User: How does an antibody grip a largely helical surface where charged side chains sit among greasy ones? The target is glutaredoxin from Campanilevirus, and the binder is an Fv.

Target: MITIMSKEGCPYCERAIKISEIRGVNHLVLKLGSDFSREEMIAKAPKGHETFPLILDHKDQPIGGFKEYSEWLVNGGK

Starting design: VH: EVQLQQSGPELVKPGASVKMSCKASGYTLTNSHIHWVKQKPGQGLEWIGYIYPGDGSTKYNEKFKGKATLTSDKSSSTAYMELSSLTSEDSAVYYCARLKKPEYWGQGTLVTVSA VL: DIVMTQSPATLSVTPGDRVSLSCRASQSIVKQVHWYRQKSHESPRLLIKYASFLESGIPSRFSGSGSGSDFTLSINSVEPEDVGVYYCQNVLLFPLTFGSGTKLEIK

Structure prediction before any mutation:
Amino acid sequence: MITIMSKEGCPYCERAIKISEIRGVNHLVLKLGSDFSREEMIAKAPKGHETFPLILDHKDQPIGGFKEYSEWLVNGGK
Amino acid sequence: EVQLQQSGPELVKPGASVKMSCKASGYTLTNSHIHWVKQKPGQGLEWIGYIYPGDGSTKYNEKFKGKATLTSDKSSSTAYMELSSLTSEDSAVYYCARLKKPEYWGQGTLVTVSA
Amino acid sequence: DIVMTQSPATLSVTPGDRVSLSCRASQSIVKQVHWYRQKSHESPRLLIKYASFLESGIPSRFSGSGSGSDFTLSINSVEPEDVGVYYCQNVLLFPLTFGSGTKLEIK
Repeated sequence: MITIMSKEGCPYCERAIKISEIRGVNHLVLKLGSDFSREEMIAKAPKGHETFPLILDHKDQPIGGFKEYSEWLVNGGK
Repeated sequence: EVQLQQSGPELVKPGASVKMSCKASGYTLTNSHIHWVKQKPGQGLEWIGYIYPGDGSTKYNEKFKGKATLTSDKSSSTAYMELSSLTSEDSAVYYCARLKKPEYWGQGTLVTVSA
Repeated sequence: DIVMTQSPATLSVTPGDRVSLSCRASQSIVKQVHWYRQKSHESPRLLIKYASFLESGIPSRFSGSGSGSDFTLSINSVEPEDVGVYYCQNVLLFPLTFGSGTKLEIK
């Protein structure tokens, strides 16, 4: 199950969720503030990634943001 | 500089098989998928499938199952595609590509099936 | 399979013209479309990722827009080097289907 670390009012977060639904990818959506802090997101992210969304694979390893996730989906989840 | 270098043109007879190569160079050996694309003369592009050289796993467009076989040799950073039971419908240019940033395409391999 | 429908099939223009190329998916692919240009006797070249992200090294006269099932590639001032066939590609659902292409010609 992949994890989408999201925030309110984030179009790329909404897109990441929507493409996960269409692809049938099991996913968990976490919200900034209620589920994690910005510091926690940055700590899990690749160096230099400070934007939303942050997507994690099933081993809680960073996939990246929306573009990286989109690429990951068309490359067999790797 | 990253390159995908494809093998040269093939002239083959109906019913035969052909195997072409796609060699990656100019980068550290990586676990990157190699995608294959067909283009018949004067026509559009068709996605064939991909291979992941790291573990040999593949995905095929259903249209090409039984026609195309994708393999790789990670020690030489080379991906291969074999086309079997060739017919005139298989006459095309075949591209390999990395659909990962940055994106790279090979120069294409022309296959001509002629009696 | 997602069918990608491109129009027009051929577009003849004068250098300096603003043009728009259409691509329609048979179902919503959100923004998961790539655009390529293929010049004669060359490999396809990626221009735009995920509907609107301009690929590095591509001139700013190229832009993309759209969401859902309707997408547009725009060139705000066509140059002679832009001659070629333009393809859209579904990058959401396998197989990763391409459109039939729009041929851009100079008058």

Expert: It has to cover the nonpolar patches while accommodating the charges around them. Here VL lies across the target's helices, from Y12 to R23 and from F66 to V74, while VH meets E71, N75 and the terminal K78. Binder residues carry a VH or VL label, and unlabelled ones are the target's. Numbering runs sequentially along each chain. All structures and binding effects here are computed, so they are plausible estimates rather than measurements.

User: Is VL F53->W deleterious to binding of the target?

Expert: No, it is predicted to be neutral. In CDR-L2, tryptophan rests against Y12 and K67 as phenylalanine does, and adds a hydrogen bond to Y12. Contacts with E71 are lost elsewhere, perhaps offsetting that gain. The parent sequence, meaning the best design so far, stays unchanged.

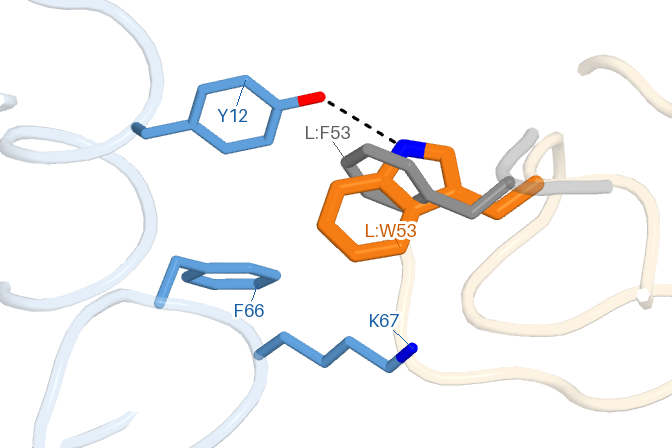
VL F53->W beside Y12, F66 and K67, with the old side chain gray, the new one orange and target residues blue. Here and below, any dashes link polar atoms that lie close in one sampled model; the text counts only contacts that most of the models share.

User: In what direction, if any, would VL L92->R move binding?

Expert: Sharply downward, by prediction. This CDR-L3 leucine nestles against I19, I22 and R23, with a backbone hydrogen bond to R23. The variant has no reliable modelled pose, but a positive charge plausibly suits neither the isoleucines nor the arginine. Leucine stays.

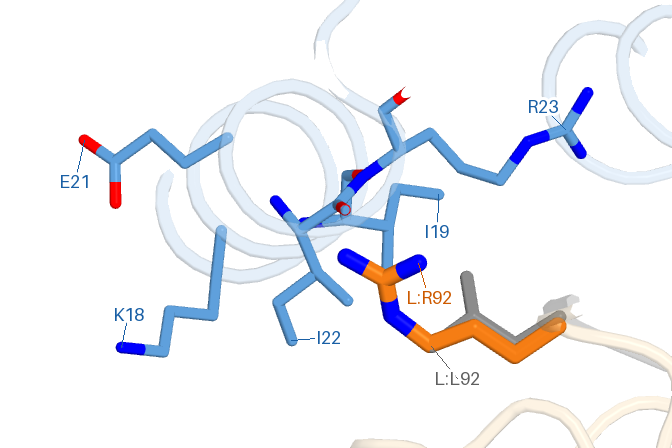
VL L92->R laid onto the parent's pose, near I19, I22 and R23.

User: Does VH L99->F + VL F53->E weaken the interaction?

Expert: No, the predicted interaction tightens, and this becomes the parent sequence. VL E53 trades aromatic packing on Y12 for a hydrogen bond and forms a salt bridge with K67. VH F99, in CDR-H3, keeps leucine's backbone hydrogen bond to N75. Because the changes arrive together, neither can claim the credit.

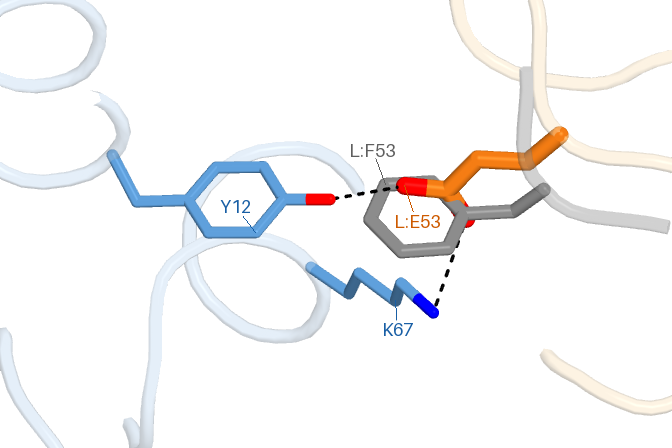
VL F53->E with Y12 and K67.

User: Is VL E53->K deleterious to binding?

Expert: Yes, it is predicted to be deleterious. Lysine still touches K67 but loses the salt bridge and the hydrogen bond to Y12. Placing positive charges side by side probably adds to the cost, and the change is dropped.

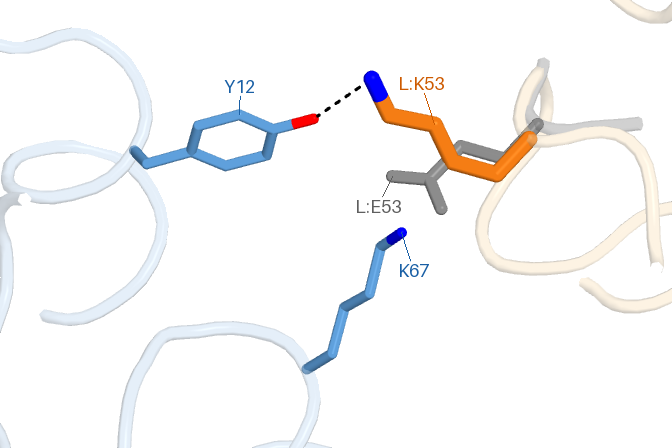
VL E53->K with Y12 and K67.

User: Which way, if any, would VH Y50->F move binding?

Expert: Computed binding stays about where it is. Either ring at this CDR-H2 position lies against N75 and G76, suggesting that the hydroxyl contributes little. The parent sequence keeps tyrosine.

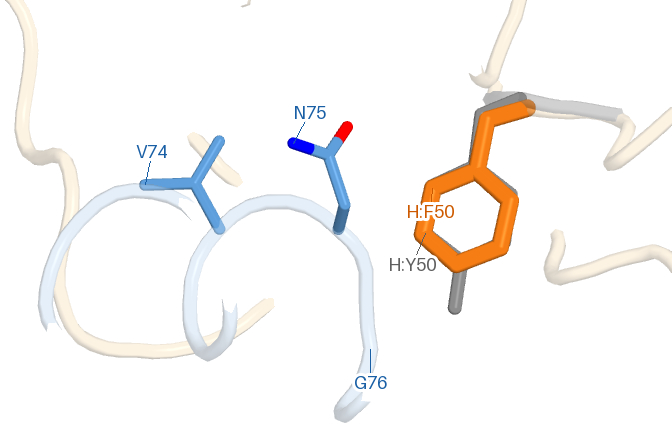
VH Y50->F beside V74, N75 and G76.

User: Does VL Y50->W weaken the interaction?

Expert: No, the modelled interaction tightens, and the change is carried forward. In the parent, this CDR-L2 tyrosine rests on S70, whereas tryptophan reaches K67 too, so its broader ring probably covers the helix better. Elsewhere, V74 exchanges contact with VL L96 for VH F99, and VL F94 reaches G76.

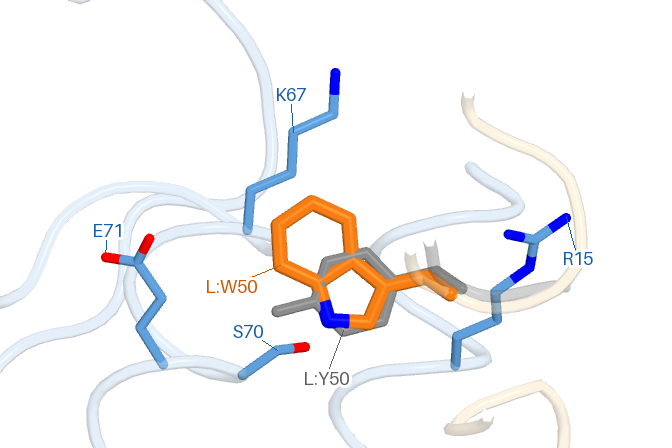
VL Y50->W among R15, K67, S70 and E71.

User: Is VH F99->Q + VL L92->F deleterious to binding?

Expert: Yes, severely so in the prediction, and neither change is kept. In the parent, VH F99 leans on V74 and VL L92 on I19 and I22. The variant cannot be placed on the target with confidence, and this design alone cannot show which change is responsible.

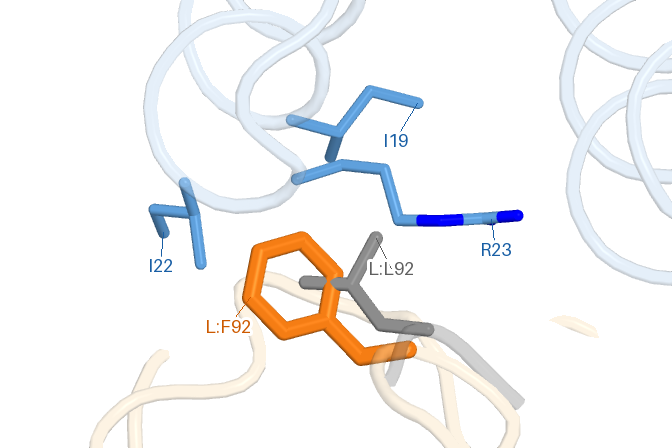
VL L92->F laid onto the parent's pose, beside I19, I22 and R23.

User: In what direction, if any, would VL W50->N + VL F94->M move binding?

Expert: Downward, the prediction says, so the parent sequence stands. Asparagine offers a hydrogen bond to S70 in place of broad packing on K67 and S70. In CDR-L3, methionine only grazes R23, V74 and G76, where phenylalanine sits snugly. The VL Q32 hydrogen bond to S70 and the VL E53 salt bridge also disappear. Lost aromatic coverage is a likely cause, though the two changes cannot be separated.

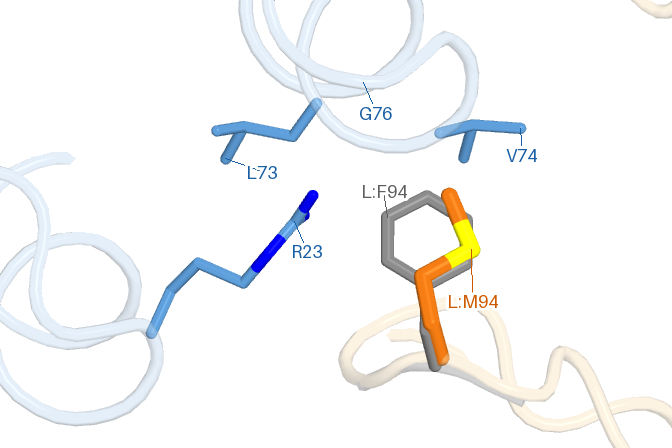
VL F94->M with R23, L73, V74 and G76.

User: Does VL L92->F alone weaken the interaction?

Expert: Yes, it greatly weakens the predicted interaction, again leaving no trustworthy pose. This change could therefore account for the earlier paired loss, while the effect of VH F99->Q remains unknown. Being hydrophobic seems insufficient beside I19 and I22, where a rigid ring may fit poorly. Leucine is retained.

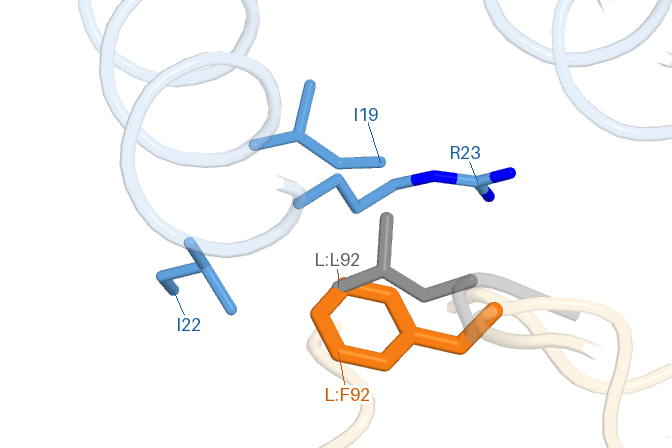
VL L92->F near I19, I22 and R23.

User: Is VL L92->D deleterious to binding?

Expert: Yes, it is predicted to be highly deleterious and is discarded. No dependable pose emerges. Aspartate might seem a partner for R23, but it would put a charge against I19 and I22. Together with arginine and phenylalanine, it suggests that this spot needs both leucine's shape and its nonpolar character.

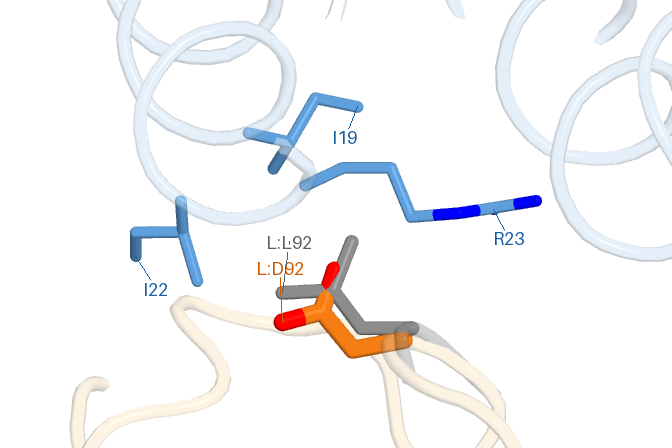
VL L92->D laid onto the parent's pose, with I19, I22 and R23.

User: Which way, if any, would VL S28->G move binding?

Expert: In no clear direction, by prediction. This CDR-L1 position only brushes I22 with either residue, so there is probably little to gain or lose. Serine stays.

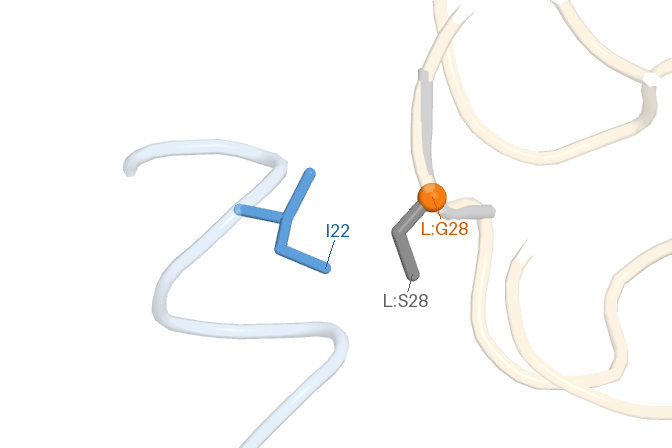
VL S28->G near I22.

User: Does VL K31->Q weaken the interaction?

Expert: No, the computed interaction tightens, giving a new parent sequence. The CDR-L1 lysine holds its positive charge close to R15. Neutral glutamine keeps the packing there and forms a hydrogen bond with the arginine, plausibly turning a repulsion into an attraction. VL W50 also gains contact with V74.

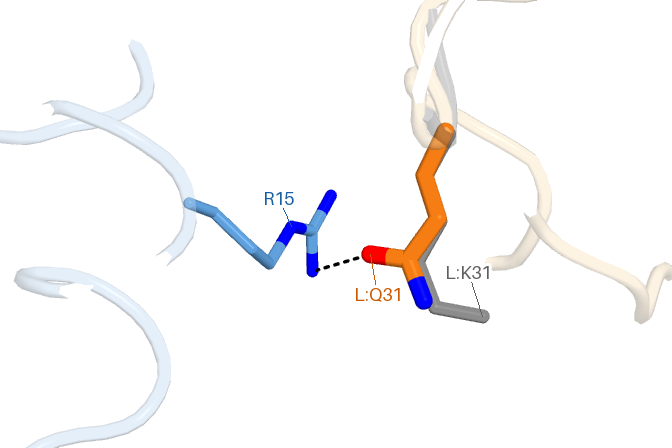
VL K31->Q beside R15.

User: Is VL Q31->H + VL V91->I deleterious to binding?

Expert: No, the pair is predicted to be neutral and is not adopted. Histidine preserves glutamine's hydrogen bond and packing with R15, while VL position 91 in CDR-L3 scarcely reaches the target either way. VL W50 gains contacts with F66 and S70 but loses those with E71 and V74, with no evident net benefit.

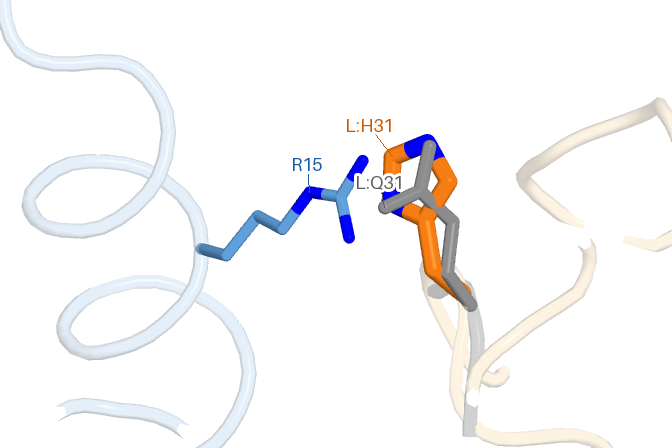
VL Q31->H beside R15.

User: In what direction, if any, would VH F99->L + VL Q32->E move binding?

Expert: Steeply downward in the prediction, so both changes are dropped. VH L99 loses the packing on V74 and the backbone hydrogen bond to N75, and VL F94 loses contact with R23 and G76. Yet VL E32, in CDR-L1, keeps glutamine's contacts with I19 and S70 and adds a salt bridge to R15, while VH K101 gains one to E68. Burying a charge beside I19 may be costly, but the contacts do not fully explain so large a fall, and neither change is isolated.

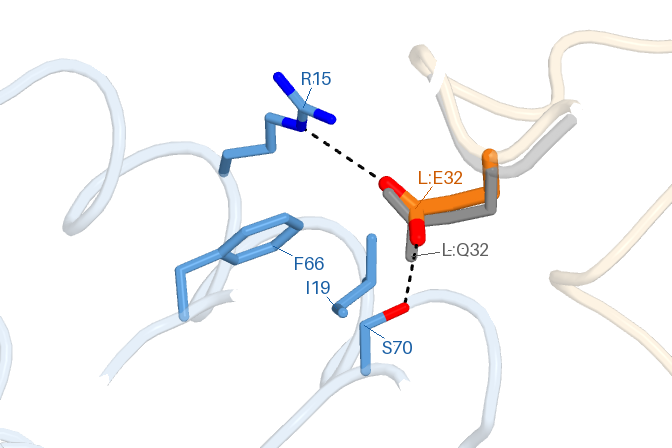
VL Q32->E among R15, I19, F66 and S70.

User: Does VL E53->F weaken the interaction?

Expert: No, the predicted interaction tightens, and the change is kept. Restoring phenylalanine gives up the salt bridge to K67 but packs against both Y12 and K67. An exposed ion pair may be worth less than that coverage. This hints that VH L99->F drives the earlier paired gain, although the surrounding sequence now differs.

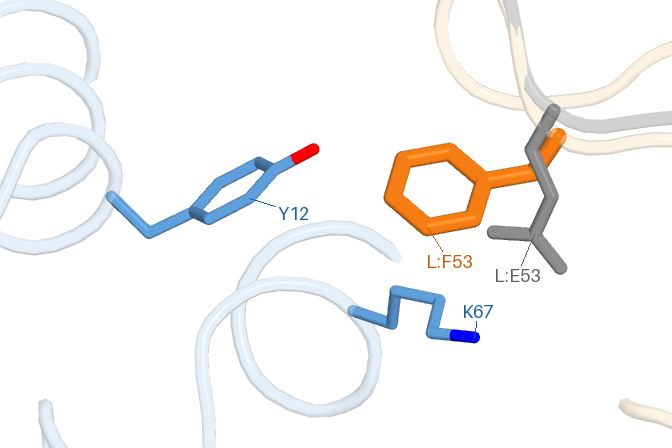
VL E53->F with Y12 and K67.

User: Which design is best overall?

Expert: That last one, which differs from the start by VH L99->F + VL K31->Q + VL Y50->W. It is predicted to bind far better than the starting design, and its interface is modelled with confidence.

Final design: VH: EVQLQQSGPELVKPGASVKMSCKASGYTLTNSHIHWVKQKPGQGLEWIGYIYPGDGSTKYNEKFKGKATLTSDKSSSTAYMELSSLTSEDSAVYYCARFKKPEYWGQGTLVTVSA VL: DIVMTQSPATLSVTPGDRVSLSCRASQSIVQQVHWYRQKSHESPRLLIKWASFLESGIPSRFSGSGSGSDFTLSINSVEPEDVGVYYCQNVLLFPLTFGSGTKLEIK

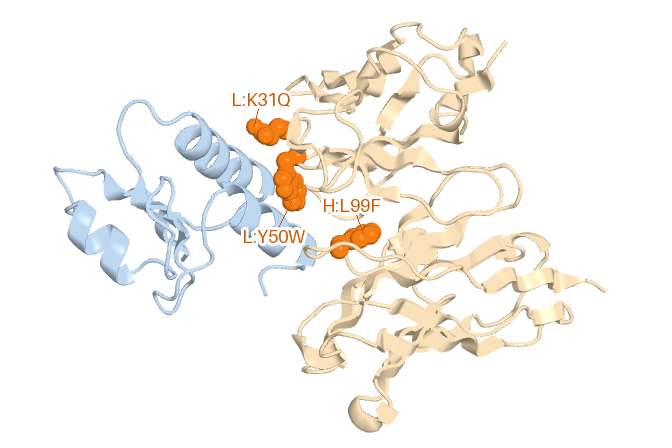
The whole final complex, with the target pale blue, the binder pale orange and side chains that differ from the start as orange spheres.

User: What does this target want from a binder?

Expert: The predictions favor aromatic coverage of its helices: tryptophan at VL 50 across K67, S70, E71 and V74, and phenylalanine at VL 53 against Y12 and K67. Phenylalanines at VH 99 and VL 94 also look useful, though that evidence comes from paired changes. Leucine is strongly favored at VL 92, against I19 and I22, and VL 31 does best with a neutral hydrogen-bonding partner for R15, such as glutamine or histidine.

At the target's tail, VH H33 and VH H35 hydrogen-bond to N75, while VH Y52, VH D55 and VH S57 surround K78, although no design tests these positions.

The predictions argue against lysine facing R15 or K67, against a charge or a bulky ring at VL 92, and against giving up close packing for the sake of a salt bridge.